The target was 7,8-dihydroneopterin aldolase from Bacteroidota.

Target sequence: MHKVCVNGLEIFAFHGISEEEKKTGTTFILDIEIECNFTKAAYEDNLKYTIDYSQVCSIAEEQMKITSNVVEHVAQRIVNAIYQRFSDIKKVKIKIQKKNPPLNAKLFSVGVEIEQ

Starting nanobody, numbered sequentially rather than by an antibody scheme: QVKLEESGGGSVQTGGSLRLTCAASGRGASAYNMGWFRQAPGKEREFVSGILLVRGRTGYADSVKGRFTISRDNAKNTVDLQMNSLKPEDTAIYYCAAFLFPSWRPSVSQVDYWGQGTQVTVSS

The two are predicted to dock like this:
Amino acid sequence: MHKVCVNGLEIFAFHGISEEEKKTGTTFILDIEIECNFTKAAYEDNLKYTIDYSQVCSIAEEQMKITSNVVEHVAQRIVNAIYQRFSDIKKVKIKIQKKNPPLNAKLFSVGVEIEQ
Amino acid sequence: QVKLEESGGGSVQTGGSLRLTCAASGRGASAYNMGWFRQAPGKEREFVSGILLVRGRTGYADSVKGRFTISRDNAKNTVDLQMNSLKPEDTAIYYCAAFLFPSWRPSVSQVDYWGQGTQVTVSS
């Protein structure tokens, strides 16, 4: 089983339901795993036979610029856009964490995880 | 905002074929699943077909299964509906739909963006 990973991608964005969240924004942390087969890239040392993680970062950044009310919405858009861009994907897992959520709880972040 | 533009509508005789195309454009358009709905005069808008980005899964309303084929071109961000063996009952305005809902059969309320529609008329 082969995976291309983007770990700890930090993106400032404005996702949230409150007006304060949409005005102030916060940092989101994204972890993305793409199950694929890069055997040929590993043996032939050629980027065209794997998933280019710089393009994965660009997809995530592009979708995060479109503000959503809930993090689930943007997470699904990123998964969809990854499947749109690359063929032969077996599975995508994304975890998105919102730092400094406006809650009366002592925690570091809240977030969602999708595996599709 | 995502914009959807349909083309390919028109008039044909019973048994004929038509191919509808919908082009999706605008910010974030590549992230949406796509499908087709239709609305006959005096009736509610009904699901026809859908196609998901995740694994390319497709589905059809029972009334069109075996006659219609949905396909997507990711490079062009277009969806096509090939309509074969057309019947007078297929006469309707056909609407392109874009949706994030994770199944190929969204309800009307689960569609995020609609096209303006294209008329399909099937004469006897």
């Amino acid at each position: 089983m082969h995976k291309v990973c983007v770990n700890g991608l930090e993106i400032f964005a404005f996702h949230g339901i409150s007006e304060e969240e949409k005005k102030t924004g916060t940092t989101f942390i994204l972890d993305i795993e793409i199950e694929c087969n890069f055997t040929k890239a590993a043996y032939e040392d050629n980027l065209k036979y794997t998933i280019d993680y710089s393009q994965v970062c660009s997809i995530a950044e592009e979708q995060m610029k479109i503000t959503s009310n809930v993090v689930e919405h943007v997470a699904q858009r990123i998964v969809n856009a990854i499947y749109q861009r690359f063929s032969d994907i077996k599975k995508v897992k994304i975890k998105i964490q919102k730092k400094n959520p406006p809650l009366n709880a002592k925690l570091f972040s809240v977030g969602v995880e999708i595996e599709q | 905002q995502v914009k959807l533009e349909e083309s390919g509508g028109g008039s044909v005789q019973t048994g004929g074929s038509l191919r509808l195309t919908c082009a999706a454009s605008g910010r974030g358009a590549s992230a949406y699943n796509m499908g087709w709905f239709r609305q006959a005069p005096g009736k509610e808008r009904e699901f026809v077909s859908g196609i998901l980005l995740v694994r390319g899964r497709t589905g059809y309303a029972d009334s069109v299964k075996g006659r219609f084929t949905i396909s997507r071109d990711n490079a062009k961000n277009t969806v096509d509906l090939q309509m074969n063996s057309l019947k007078p009952e297929d006469t309707a305005i056909y609407y392109c739909a874009a949706f994030l809902f994770p199944s190929w059969r969204p309800s009307v309320s689960q569609v995020d963006y609609w096209g303006q529609g294209t008329q399909v008329t099937v004469s006897s």

Nothing here rests on measurement; every structure and outcome was predicted by computation.

## Variant 1: positions 53, 55 and 100

Proline in place of the binder's Leu53, lysine in place of Arg55 and phenylalanine in place of Leu100 were expected to weaken the complex greatly. In CDR2, Leu53 had rested against the target's Asn80 and Gln84, while Arg55 had hydrogen-bonded to the backbone of its Lys90. In CDR3, Leu100 had lain across the target's helical His73, Gln76 and Arg77. The variant could not be placed reliably, and no single replacement could be blamed.

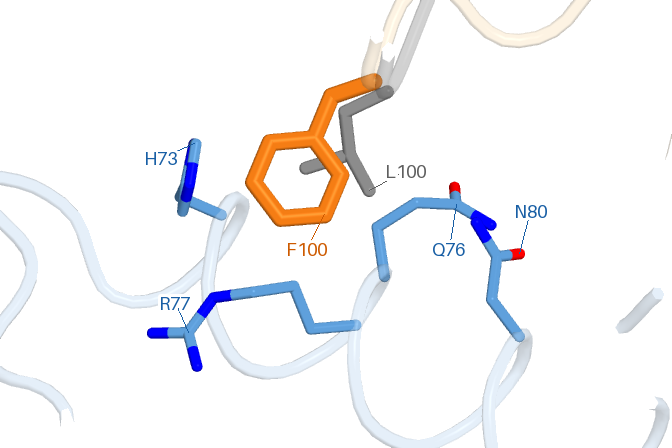
Phenylalanine in place of Leu100, overlaid on the parent's pose near His73, Gln76 and Arg77, with the old side chain gray, the new one orange and target residues blue. Each close-up shows one of several predicted models, with close polar atoms joined by dashes; the text follows the consensus of the predictions, so the two can differ.

## Variant 2: position 30

With histidine in place of Ser30 in CDR1, the binder's modelled hold was looser. Histidine kept serine's contact with the target's Gln84 and added a hydrogen bond to its Gln63. The contacts did not explain the loss, though the ring may have been awkward to accommodate.

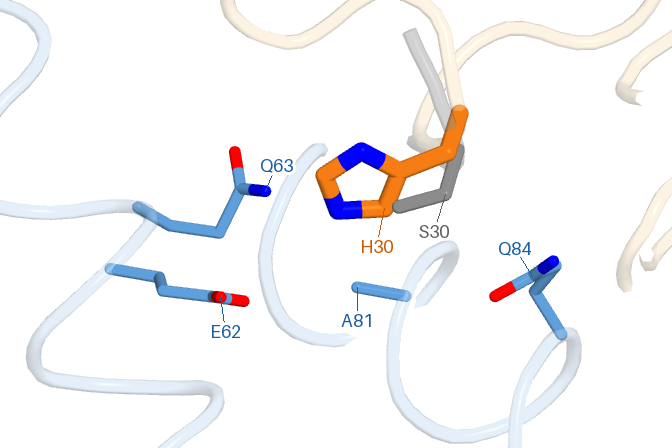
Histidine in place of Ser30, near the target's Gln63, Ala81 and Gln84.

## Variant 3: position 33

Predicted affinity after putting threonine in place of Asn33 fell sharply. This CDR1 asparagine had only grazed the target's Asn80, yet the variant had no dependable binding pose. So faint a contact could hardly account for that; perhaps asparagine helped to shape the binder's own loops.

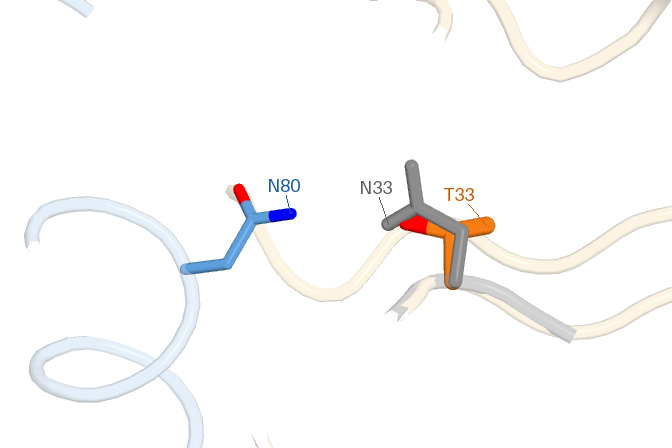
Threonine in place of Asn33, near the target's Asn80.

## Variant 4: position 32

Arginine in place of Tyr32 in CDR1 was expected to weaken the complex severely. The tyrosine had leaned on the target's Arg77, and without it the binder's position became uncertain. Aromatic rings pair well with arginine, whereas a second positive charge was probably repelled.

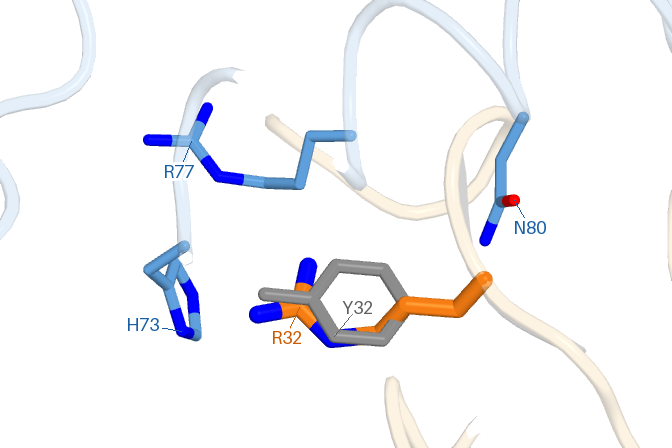
Arginine in place of Tyr32, overlaid on the parent's pose near the target's His73, Arg77 and Asn80.

## Variant 5: positions 33, 55 and 100

With leucine in place of Asn33, phenylalanine in place of Arg55 and isoleucine in place of Leu100, the computed hold was far looser. No trustworthy pose emerged. Phenylalanine's side chain could not donate arginine's hydrogen bond to the target's Lys90, but variant 3 suggested that losing the binder's Asn33 might have been enough.

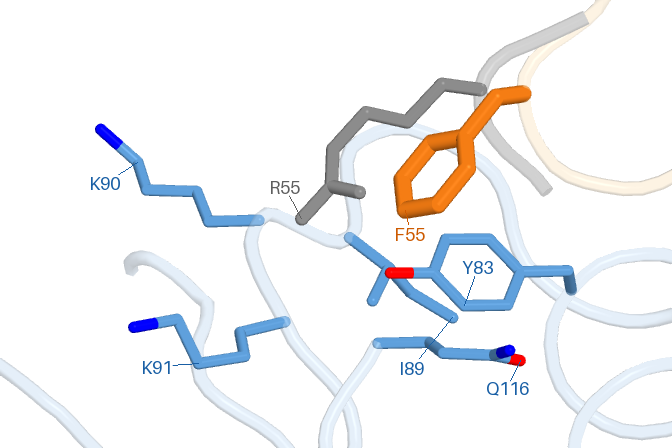
Phenylalanine in place of Arg55, overlaid on the parent's pose near the target's Tyr83, Lys90 and Gln116.

## Variant 6: position 28

Predicted affinity with leucine in place of Gly28 improved. Lacking a side chain, this CDR1 glycine had merely brushed the target's Gln63 and Ile66. Leucine settled against Ile66, in a target loop, and against Arg77. It plausibly buried nonpolar surface on both the isoleucine and the arginine's hydrocarbon stem. This variant became the parent sequence.

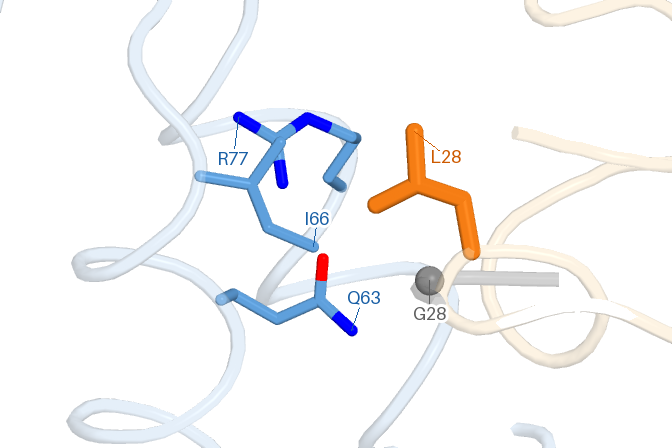
Leucine in place of Gly28, near the target's Gln63, Ile66 and Arg77.

## Variant 7: position 30

Glycine in place of Ser30 was expected to leave the complex about as strong as before. Serine's contact with the target's Gln84 gave way to glancing contacts with Asn80, Ala81 and Gln84, suggesting that its side chain had contributed little. The parent sequence was kept.

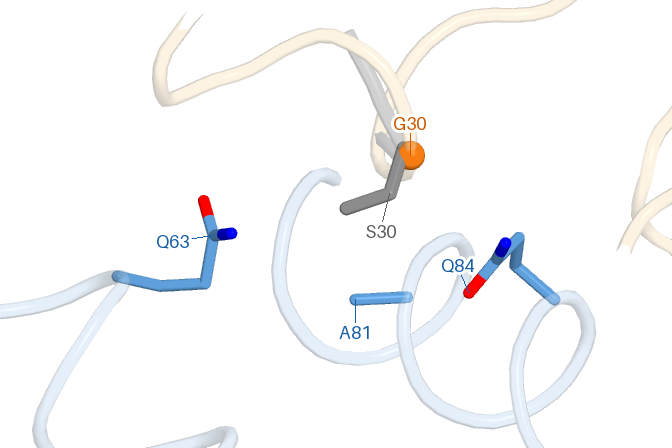
Glycine in place of Ser30, near the target's Gln63, Ala81 and Gln84.

## Variant 8: positions 30, 33 and 55

With asparagine in place of Ser30 and histidine in place of both Asn33 and Arg55, the modelled hold was much looser. The binder's Asn30 still met the target's Gln84, and His33 still skimmed its Asn80. However, His55 lost the bond to the target's Lys90 and scarcely reached its Tyr83, while the binder's Arg27 came away from the target's Ile66. Any of the replacements could have contributed.

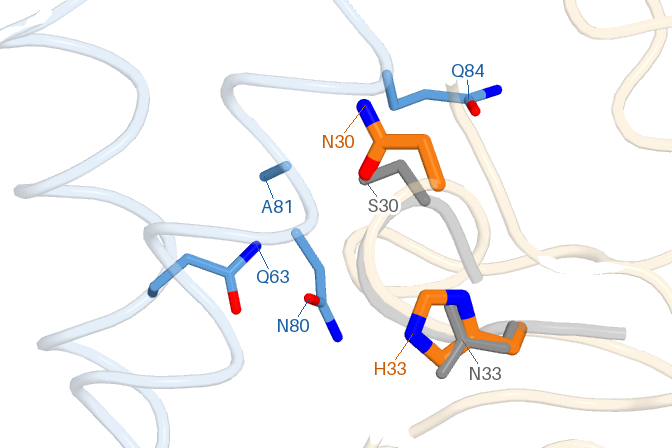
Asparagine in place of Ser30 and histidine in place of Asn33, near the target's Gln63, Asn80 and Gln84.

## Variant 9: positions 30, 32 and 100

Computed affinity with glycine in place of Ser30, phenylalanine in place of Tyr32 and isoleucine in place of Leu100 rose. The binder's Gly30 again made only light contacts. Phe32 sat against the target's Arg77, which Tyr32 had only grazed in the current parent, and Ile100 kept leucine's contacts with the target's His73, Gln76 and Arg77. Since glycine alone had been neutral, a better fit around Arg77 seemed likely, though neither of the other replacements was tested alone. All three entered the parent sequence.

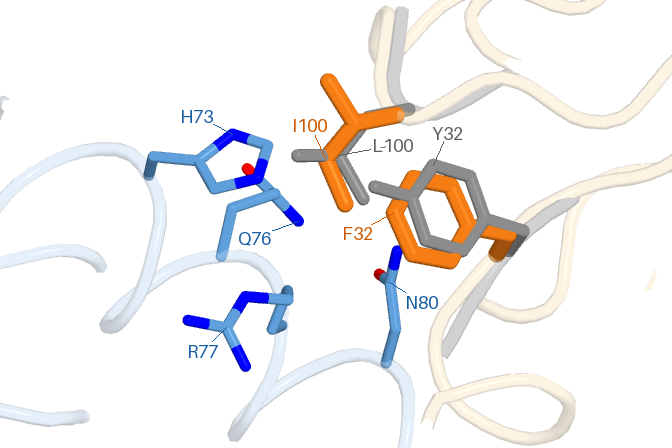
Isoleucine in place of Leu100 and phenylalanine in place of Tyr32, near the target's His73, Gln76 and Arg77.

## Variant 10: position 55

Lysine in place of Arg55 was expected to leave the complex's strength essentially unchanged. It gave up the hydrogen bond to the backbone of the target's Lys90, in a strand, and lay against the helical Tyr83 instead. A long, positively charged side chain apparently served in either arrangement. The parent sequence retained arginine.

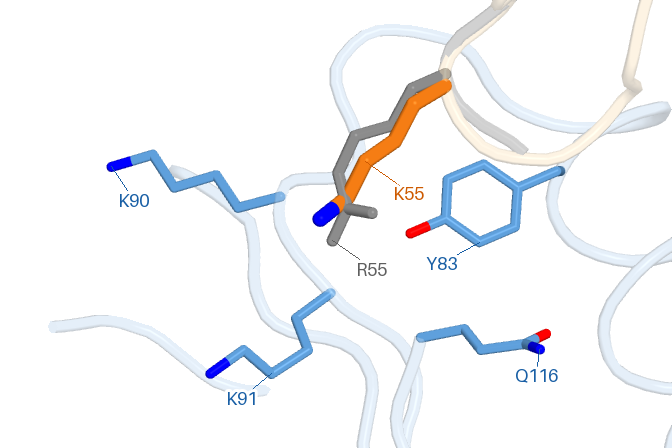
Lysine in place of Arg55, near the target's Tyr83 and Lys90.

## Variant 11: positions 32, 55 and 102

With tyrosine in place of Phe32, lysine in place of Arg55 and phenylalanine in place of Pro102, the predicted hold loosened. The binder's Tyr32 stayed against the target's Arg77 and hydrogen-bonded to its His73, and Lys55 again met its Tyr83. In CDR3, Pro102 had lightly touched the target's Gln76 and Gln116, whereas phenylalanine found no lasting contact. Losing proline's rigidity may have unsettled the loop, but that replacement was not isolated.

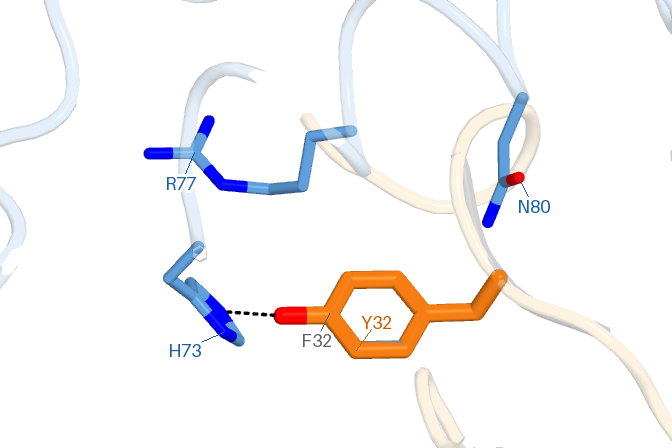
Tyrosine in place of Phe32, near the target's His73, Arg77 and Asn80.

## Variant 12: position 55

Modelled affinity with proline in place of Arg55 was reduced. Like lysine, proline traded the bond to the target's Lys90 for contact with its Tyr83, but the neighboring binder residue Val54 also lost the target's Gln116. Because lysine had been tolerated, the cost probably came from proline's constrained backbone or missing charge.

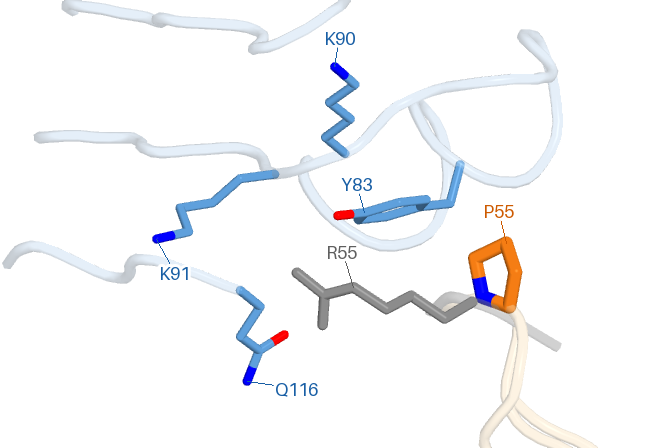
Proline in place of Arg55, near the target's Tyr83, Lys90 and Gln116.

## Variant 13: position 100

Tyrosine in place of Ile100 was expected to weaken the complex greatly. It kept contact with the target's His73 and Arg77 but lost Gln76. A broad ring seemed to fit this stretch of helix less well than a compact aliphatic side chain, consistent with the phenylalanine in variant 1.

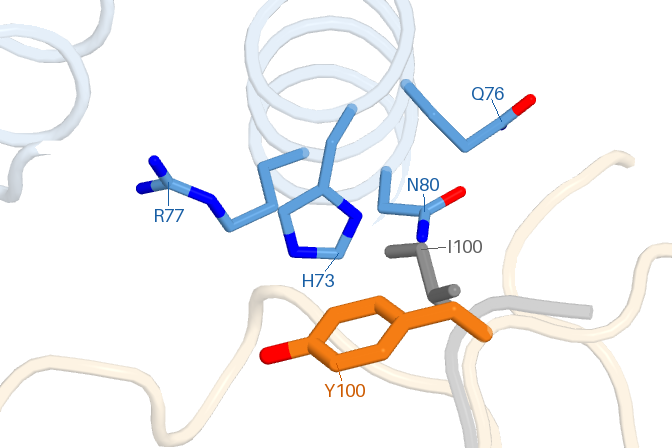
Tyrosine in place of Ile100, near the target's His73, Gln76 and Arg77.

## Variant 14: position 53

With valine in place of Leu53, the computed hold was looser. Valine kept the target's Asn80 and Gln84 and added its Tyr83. The binder's Phe32 also gained contact with the target's His73, and Arg55 a hydrogen bond to its Tyr83. These additions left the loss unexplained, although the shorter valine may have filled the space less snugly.

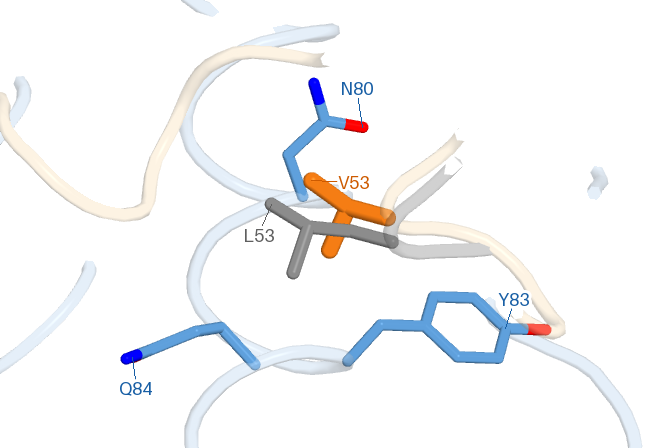
Valine in place of Leu53, near the target's Asn80, Tyr83 and Gln84.

## Variant 15: positions 32, 55, 100 and 112

Predicted affinity with tyrosine in place of Phe32, lysine in place of Arg55, valine in place of Ile100 and glutamate in place of Asp112 improved. The binder's Tyr32 stayed against the target's Arg77, and Val100 preserved the contacts with its His73, Gln76 and Arg77. This time Lys55 both lay against the target's Tyr83 and bonded to the backbone of its Lys90.

In CDR3, Asp112 had made no stable contact, but glutamate, one carbon longer, hydrogen-bonded to the target's His73. That extra reach was a plausible source of the gain, though it could not be separated from the other replacements. All four entered the parent sequence.

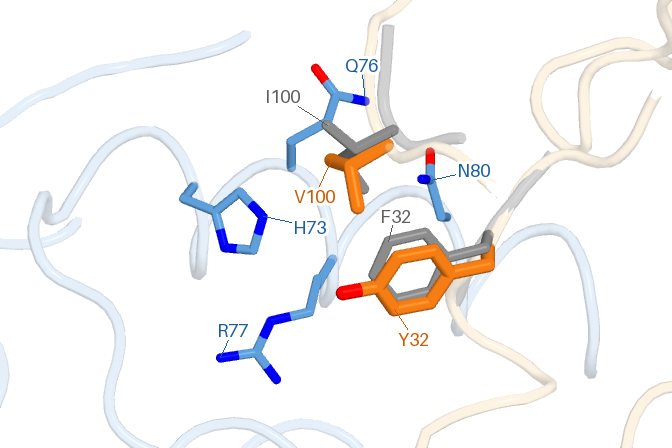
Valine in place of Ile100 and tyrosine in place of Phe32, near the target's His73, Gln76 and Arg77.

## Variant 16: positions 27, 31 and 55

Isoleucine in place of Arg27, lysine in place of Ala31 and glutamine in place of Lys55 were expected to weaken the complex severely. No reliable pose remained. In CDR1, Arg27 had only brushed the target's Lys65 and Ile66, but Ala31 had nestled against its Arg77 and made a backbone hydrogen bond to its Asn80. Lysine there could have brought both crowding and charge repulsion, although the lost charges at binder positions 27 and 55 might also have mattered.

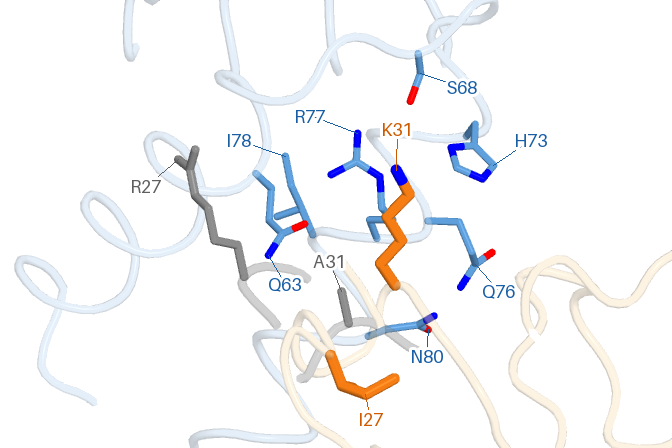
Lysine in place of Ala31 and isoleucine in place of Arg27, overlaid on the parent's pose near the target's Gln63, Arg77 and Asn80.

## What the predictions favored

Variant 15 was the best design, with a confidently modelled interface and far better predicted binding than the start. It differed from the starting binder by Leu28, Gly30, Lys55, Val100 and Glu112.

Final sequence: QVKLEESGGGSVQTGGSLRLTCAASGRLAGAYNMGWFRQAPGKEREFVSGILLVKGRTGYADSVKGRFTISRDNAKNTVDLQMNSLKPEDTAIYYCAAFVFPSWRPSVSQVEYWGQGTQVTVSS

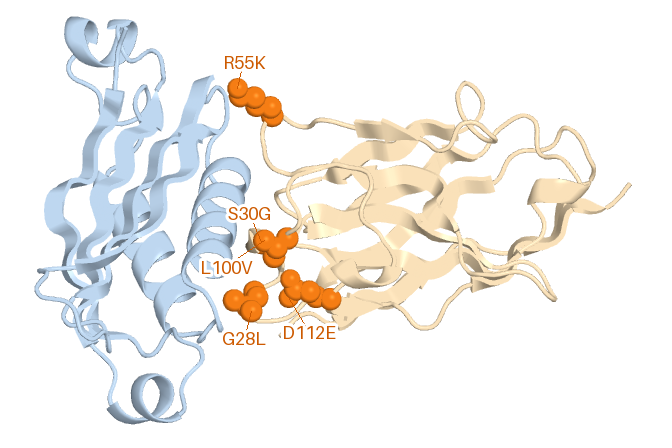
The final complex, with the target pale blue, the binder pale orange and side chains that differ from the start as orange spheres.

The interface centered on the target's helical surface from His73 to Gln84. Around its Arg77, the predictions favored an aromatic ring at binder position 32 and a compact aliphatic side chain at 100, with the small Ala31 retained. At the edges, they favored leucine at 28 against the target's Ile66 and, less certainly, glutamate at 112 reaching its His73.

Toward the target's Tyr83, Gln84 and Lys90, they favored leucine at binder position 53 and arginine or lysine at 55. The binder's Val54 and framework residues Asn74 and Asn77 also made contacts here but were never varied. Position 30 did best with serine or glycine, and every variant lacking Asn33 fared badly.

The predictions argued against added positive charge facing the target's Arg77, large rings at binder positions 30 and 100, proline at 55 and, tentatively, replacing Pro102.